User: The target is a polymer-forming cytoskeletal protein from Caudoviricetes, the tailed phages. Its sequence is: MTSIDSYVQEAGTIDDNVNVVDGGSLVLGGMITGTLVVHQGGNATVNGMVSHLHVLSGGSAELAGTCTGTVTNEGNLRVVGVVSGSLTTAEGAHTSIAAGAIVDGRRH

The starting design is an 89-residue minibinder: SMTKFELMTKILNLAREKGEVELVKKFTKIMKKMEKNKSMPAKELIKLFRKEIKKLEEEKHDKKVEELIKEFDKLVKEYLKEQKKEKKD

In silico complex, binder last:
């Protein structure tokens, strides 16, 4: 279990789940093989890879890279890149999908 | 310097930007293999990506595919050049 509560740029592999908590800001150029969970007050920019992305209420993320699995958004999410699995947006959450993004094999 | 993960993502995004949805699906399968085998060499990943691009070229004979190949080759050259520089250091 890795928790991020400050500004971190990660270019390597994290072979675990990662939590970006209140005050945390992650810029990921590397890979997370588990689930990236963005908590209230946390922020993540994914330019590399994650297996799964879970944005909790009050969390914020941008996916410019690739999620090879599923995305669950209960907060604020912008998708520019690719989601290979399903993308689920909870009631009250906001997902913005940029033109040309690919979600579940469909180009938007 | 660019990591192999950033390289793979940039290559996948080249296909996405060209509207090659099926190629993106195939690239994603390759990335899932790397996820399960994190030590897979970048050269092996590059070969797998090139194989899929070559299949697409044989199917289409398209100027957009030709541009994709040129951009792919440029990214690979930049990556390998950076890797050689890092090994000297």
């Amino acid at each position: 279990m890795t928790s991020i509560d400050s500004y971190v740029q990660e270019a390597g592999t994290i072979d675990d789940n990662v939590n970006v908590v209140d005050g945390g800001s992650l810029v990921l150029g590397g890979m997370i093989t588990g689930t990236l969970v963005v908590h209230q007050g946390g922020n993540a920019t994914v330019n590399g890879m994650v297996s799964h992305l879970h944005v909790l209420s009050g969390g914020s993320a941008e996916l410019a890279g690739t999620c090879t699995g599923t995305v669950t958004n209960e907060g604020n999410l912008r998708v520019v890149g690719v989601v290979s699995g399903s993308l689920t947006t909870a009631e009250g959450a906001h997902t913005s999908i940029a033109a040309g993004a690919i979600v579940d094999g469909r180009r938007h | 310097s660019m990591t192999k993960f950033e390289l793979m993502t940039k290559i996948l995004n080249l296909a996405r930007e060209k509207g090659e949805v099926e190629l993106v699906k195939k690239f994603t399968k390759i990335m899932k293999k790397m996820e399960k085998n994190k030590s897979m060499p970048a050269k092996e990943l590059i070969k797998l990506f090139r194989k899929e691009i070559k299949k697409l070229e044989e199917e289409k004979h398209d100027k957009k595919v030709e541009e994709l190949i040129k951009e792919f080759d440029k990214l690979v050259k930049e990556y390998l050049k950076e890797q050689k520089k890092e090994k000297k250091d």

Where does it sit?

Model: Two binder helices lie across target strands and loops rich in glycine, threonine, methionine and valine. All structures and outcomes here are computed, and none has been checked by experiment.

User: The first trial changes binder threonine 3 to serine, at a loop position grazing target Ala11. True or false: it binds about as well as the start?

Model: True, as predicted, so the start remains the running best. Ser3 grazes target Ala11 and Gly29, suggesting that threonine's methyl contributes little.

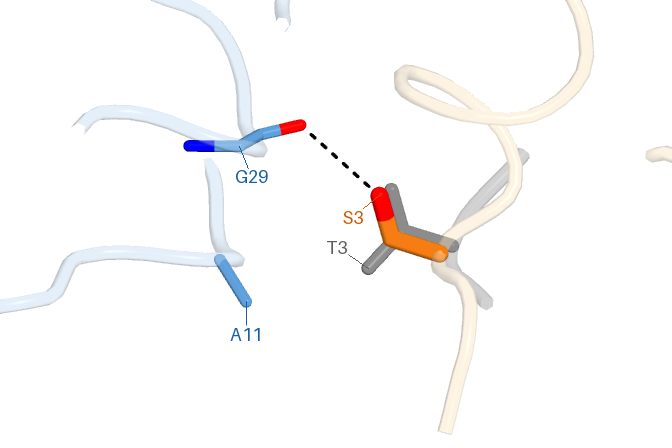
Threonine 3 to serine near target Ala11 and Gly29, with the old side chain gray, the new one orange and target residues blue. Here and below, any dashes link polar atoms that lie close in one sampled model; the description keeps to bonds found in a majority of the models.

User: Does changing glutamate 6 to arginine and arginine 16 to histidine keep, gain or lose binding? In the first helix, Glu6 brushes target Gly29, while Arg16 lies against target Gly81, Val82 and Ile102.

Model: It is expected to lose a great deal. No reliable bound arrangement emerges. Histidine may lack arginine's reach, but either replacement could be responsible.

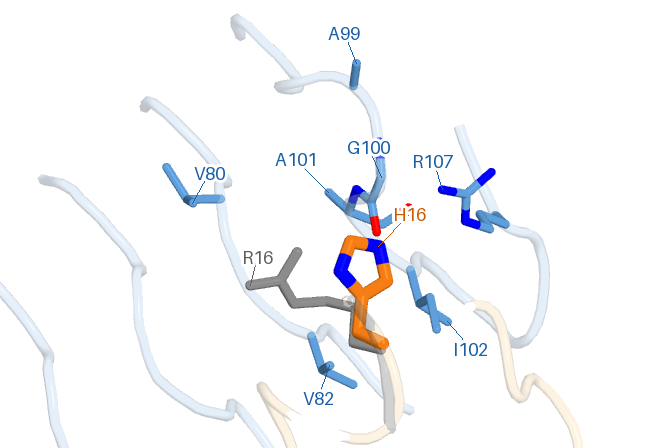
Arginine 16 to histidine, overlaid on the earlier pose near target Val82 and Ile102.

User: Glutamate 6 to lysine with methionine 31 to arginine: keep or toss? Binder Glu6 skims target Gly29, and binder Met31, in the second helix, rests on target Met49 and Thr66.

Model: Toss; predicted binding is far worse, and the binder's placement is uncertain. Burying a charge beside target Met49 could be costly, though Lys6 may also matter.

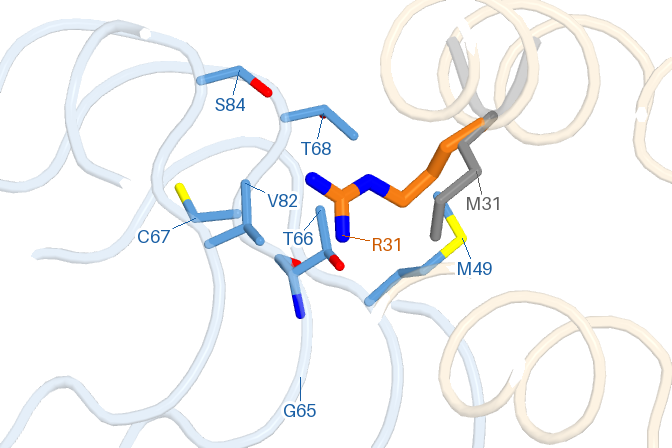
Methionine 31 to arginine, overlaid on the earlier pose near target Met49 and Thr66.

User: Would glutamate 35 to aspartate bind better or worse than the running best? This second-helix residue touches target Met31 and hydrogen-bonds to target Thr68.

Model: Worse, in the prediction. Asp35 touches target Met31 and Met49 but loses the hydrogen bond, probably because it is one carbon shorter. Binder Val21 also leaves target Arg107.

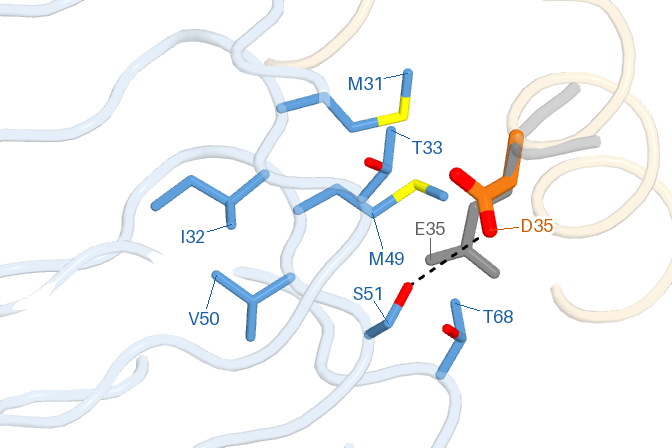
Glutamate 35 to aspartate, with target Met31, Met49 and Thr68.

User: Does leucine 12 to valine tighten binding? Leu12, in the first helix, sits against target Val82.

Model: Yes, predicted binding is far tighter, and this becomes the running best. Val12 only brushes target Thr66 and Val82, but binder Thr9 now meets target Gly48, binder Met34 meets target Met31, and binder Thr28 hydrogen-bonds to target Ser84. The smaller side chain plausibly lets both helices settle against the surface.

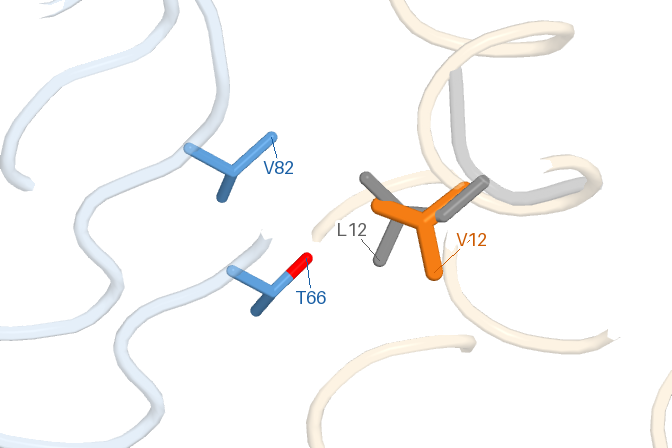
Leucine 12 to valine, with target Thr66 and Val82.

User: Is lysine 32 to leucine bad news? In the second helix, Lys32 leans on target Thr68 and hydrogen-bonds to its backbone.

Model: Yes, modelled binding is much weaker. Leu32 still touches Thr68, but its side chain cannot hydrogen-bond. Binder Glu35 switches its bond from target Thr68 to Ser51 and leaves target Met49, while binder Val21 leaves target Arg107. Lysine may help hold this helix in position.

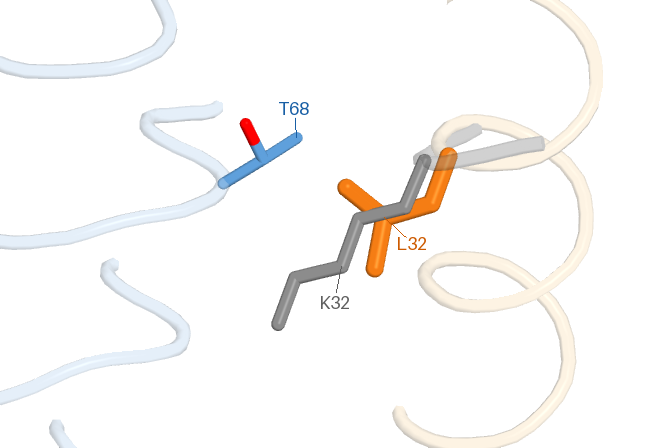
Lysine 32 to leucine beside target Thr68.

User: Next come arginine 16 to glutamate and methionine 34 to glutamine. Binder Arg16 now hydrogen-bonds to the backbone of target Val80 and Gly100 and contacts Gly81, Val82, Ala101 and Ile102. Second-helix Met34 touches target Met31 and Met49. True or false: binding stays about equal?

Model: False; it is predicted to be far worse, with no dependable placement. Glutamate cannot donate arginine's hydrogen bonds, and glutamine may suit the methionine patch poorly. Their effects cannot be separated.

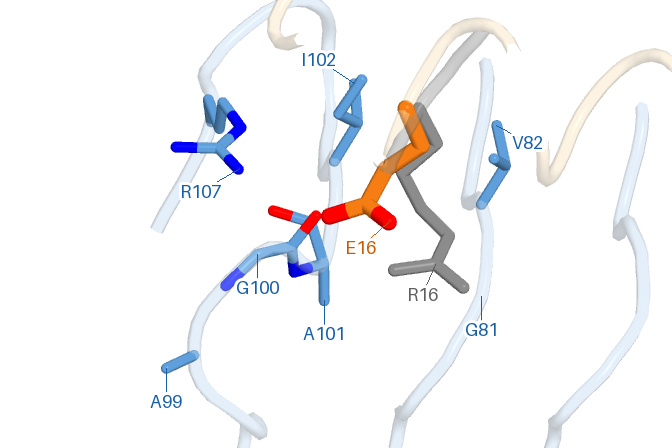
Arginine 16 to glutamate, overlaid on the earlier pose near target Gly81, Gly100 and Ile102.

User: Does arginine 16 to methionine with threonine 28 to glutamine keep, gain or lose binding? Binder Arg16 makes those backbone bonds, and second-helix Thr28 bonds to target Ser84.

Model: It is expected to lose heavily, and no convincing complex forms. Methionine is long but lacks arginine's hydrogen-bond donors, which may be part of the cause.

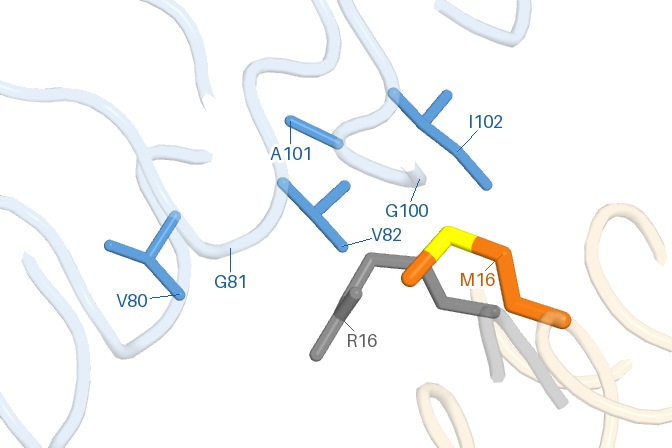
Arginine 16 to methionine, with target Val80, Gly100 and Ile102.

User: Threonine 28 to glutamine alone, at that contact with target Ser84: keep or toss?

Model: Toss; computed binding is far worse. Yet Gln28 hydrogen-bonds to target Thr66 and Ser84 and touches Val82, while binder Lys38 gains target Thr33. These added contacts do not explain the loss.

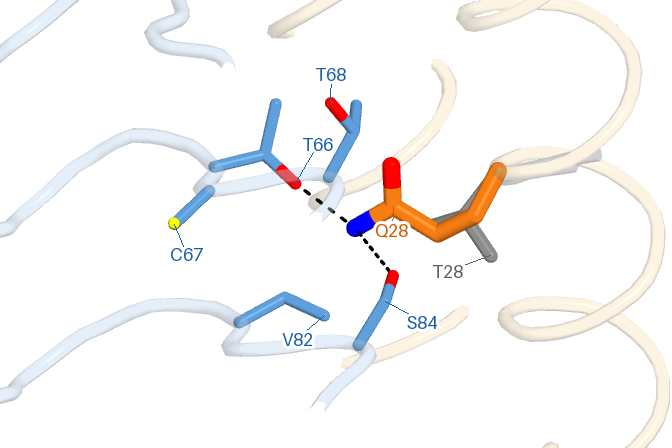
Threonine 28 to glutamine, with target Thr66, Val82 and Ser84.

User: Would binder methionine 31 to valine, at the contact with target Met49 and Thr66, bind better or worse?

Model: Neither; the prediction is about the same, so methionine stays. Val31 touches target Met49 and Thr68. Target Met49 gains binder Met8 but loses binder Met34 and Glu35, changes that may offset each other.

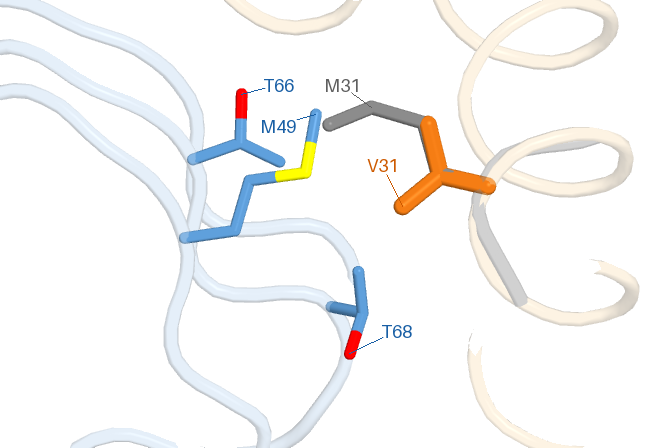
Methionine 31 to valine, with target Met49, Thr66 and Thr68.

User: Does phenylalanine 5 to tyrosine with methionine 31 to phenylalanine bind more tightly? First-helix Phe5 covers target Gly30 and Met31; binder Met31 meets target Met49 and Thr66.

Model: No, predicted binding is much weaker. Tyr5 hydrogen-bonds to target Thr13 and touches target Met31, while Phe31 contacts target Met49, Thr66 and Thr68. Binder Glu35 loses its packing against Met49 and Thr68, perhaps crowded by Phe31, though either replacement could contribute.

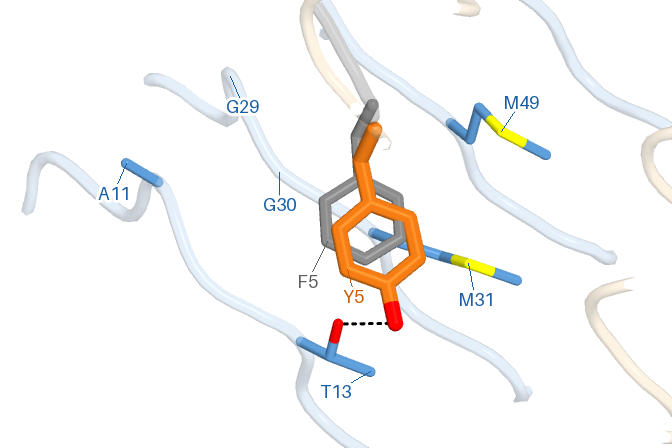
Phenylalanine 5 to tyrosine, with target Thr13, Gly30 and Met31.

User: Is phenylalanine 5 to leucine with valine 24 to leucine bad news? Binder Phe5 lies on target Gly30 and Met31, and second-helix Val24 on target Val82 and Ile102.

Model: Yes, expected binding falls sharply, leaving no trustworthy placement. Leucine may cover glycine less well than a flat ring does, or be too large at position 24.

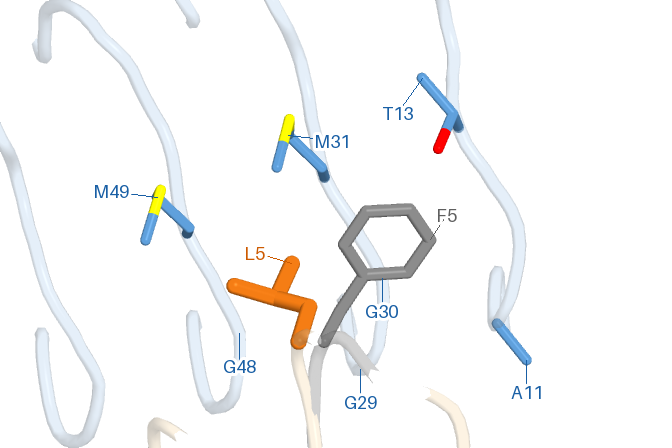
Phenylalanine 5 to leucine, with target Gly30 and Met31.

User: Now take threonine 3 to serine with methionine 31 to glutamine. Binder Thr3 grazes target Ala11 and Gly29; binder Met31 rests on target Met49 and Thr66. True or false: binding matches the running best?

Model: False; predicted binding improves, and both replacements join Val12 in the running best. Ser3 hydrogen-bonds to the backbone of target Gly29. Gln31 retains methionine's contacts and adds a hydrogen bond to target Thr66. Binder Met8 and Thr9 gain target Met49 and Gly65 respectively, while binder Arg16 and Val21 lose target Val82 and Gly105. Either new bond may help, since neither replacement appears alone on this background.

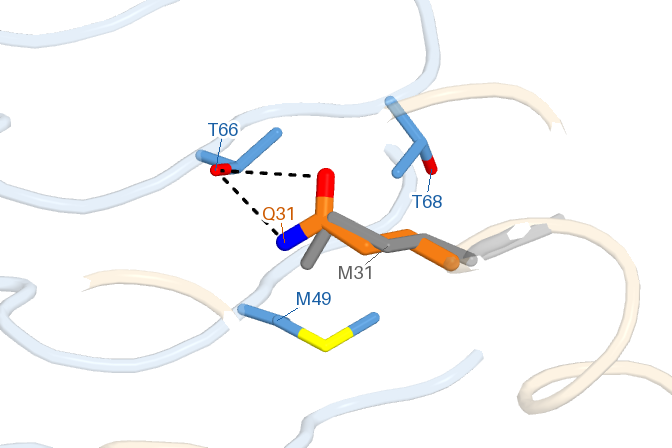
Methionine 31 to glutamine, with target Met49, Thr66 and Thr68.

User: Does asparagine 13 to aspartate with lysine 32 to methionine keep, gain or lose binding? First-helix Asn13 hydrogen-bonds to the backbone of target Ala64; binder Lys32 touches target Thr68.

Model: It is expected to lose binding. Met32 still touches Thr68, but Asp13 merely grazes Ala64, probably because it lacks asparagine's donor group. Binder Met8 and Val12 also lose target Met49 and Val82 respectively. Neither replacement can be singled out.

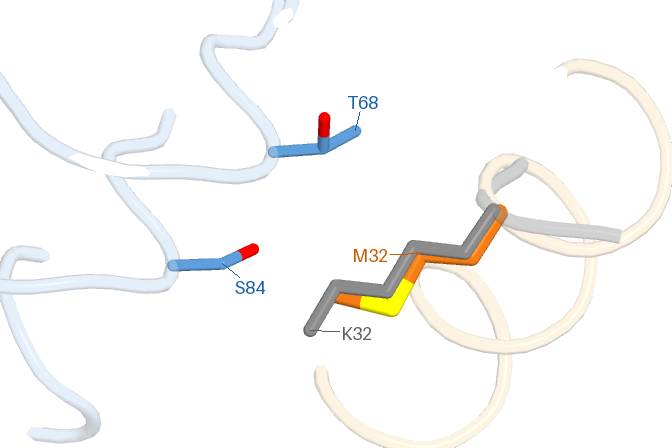
Lysine 32 to methionine, with target Thr68 and Ser84.

User: Asparagine 13 to histidine with glycine 19 to tryptophan: keep or toss? Binder Asn13 bonds to target Ala64, and Gly19, in the loop between the helices, brushes target Arg107.

Model: Toss; modelled binding is far worse, without a reliable bound structure. Tryptophan may strain a turn suited to glycine, or histidine may disrupt the Ala64 bond.

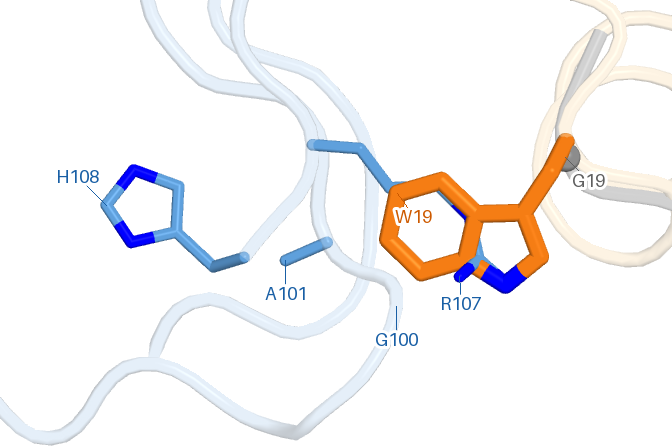
Glycine 19 to tryptophan, overlaid on the earlier pose near target Arg107 and His108.

User: Would phenylalanine 5 to tyrosine with asparagine 13 to glutamine bind better or worse? Binder Phe5 covers target Gly30 and Met31, and binder Asn13 holds target Ala64's backbone.

Model: Worse, by prediction. Tyr5 retains both contacts and hydrogen-bonds to target Thr13, but Gln13 finds no stable partner. Binder Met8 and Val12 again lose target Met49 and Val82. The longer amide may fit poorly, although tyrosine could share the blame.

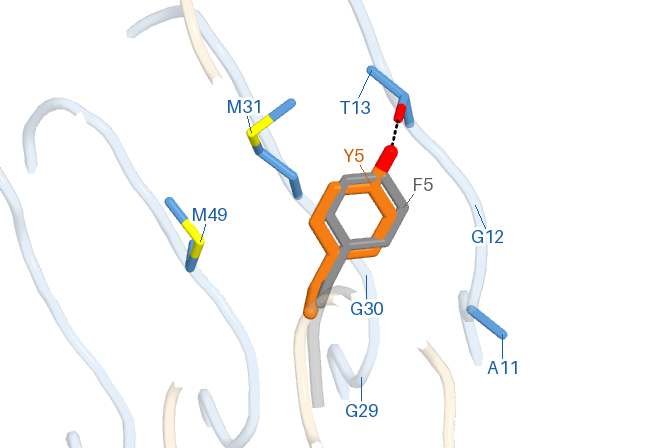
Phenylalanine 5 to tyrosine beside target Thr13, Gly30 and Met31.

User: Does arginine 16 to isoleucine with lysine 32 to glutamine bind more tightly? Binder Arg16 bonds to the backbone of target Val80 and Gly100, and binder Lys32 leans on target Thr68.

Model: No, computed binding is far weaker, and the placement is unresolved. Isoleucine cannot supply those bonds, a plausible cause, though Gln32 may contribute.

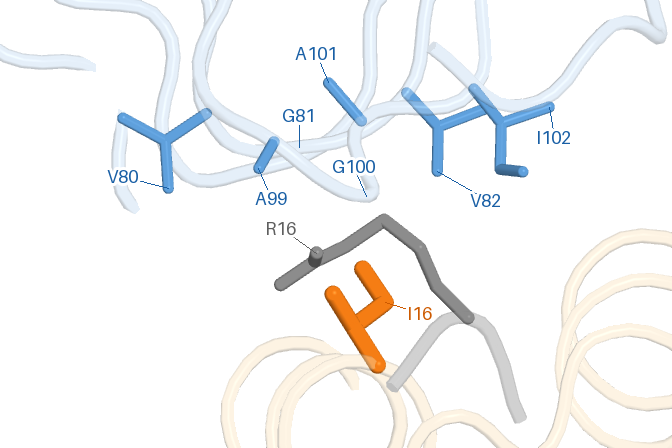
Arginine 16 to isoleucine, with target Val80, Gly100 and Ile102.

User: Which design is best overall?

Model: The one combining threonine 3 to serine, leucine 12 to valine and methionine 31 to glutamine. It is predicted to bind far better than the start, with a confidently modelled interface. Its sequence is: SMSKFELMTKIVNLAREKGEVELVKKFTKIQKKMEKNKSMPAKELIKLFRKEIKKLEEEKHDKKVEELIKEFDKLVKEYLKEQKKEKKD

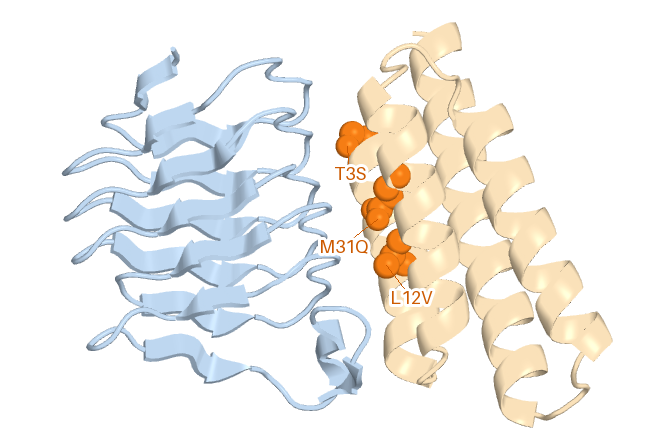
The final complex, with the target pale blue, the binder pale orange and the replaced side chains Ser3, Val12 and Gln31 as orange spheres.

User: What does this target want from a binder?

Model: The predictions favor hydrogen bonds to its exposed backbone: binder Ser3 to target Gly29, Thr9 to Asn47, Asn13 to Ala64, and Arg16 to Val80 and Gly100. They favor compact valines at binder positions 12 and 24 against target Val82, with binder Phe5, Met8 and Met34 covering the target's Met31 and Met49 patch. Polar residues complete the interface: binder Thr28 meets target Ser84, Gln31 meets Thr66, Lys32 and Glu35 meet Thr68, and Lys38 forms a salt bridge with Asp15.

Single replacements argue against leucine at binder position 12 or 32, glutamine at 28 and aspartate at 35. Paired replacements, less conclusively, argue against replacing binder Phe5, Asn13 or Arg16, or putting arginine or phenylalanine at 31. Overall, the predictions favor side chains sized to let both helices sit well, and extra contacts alone do not ensure that.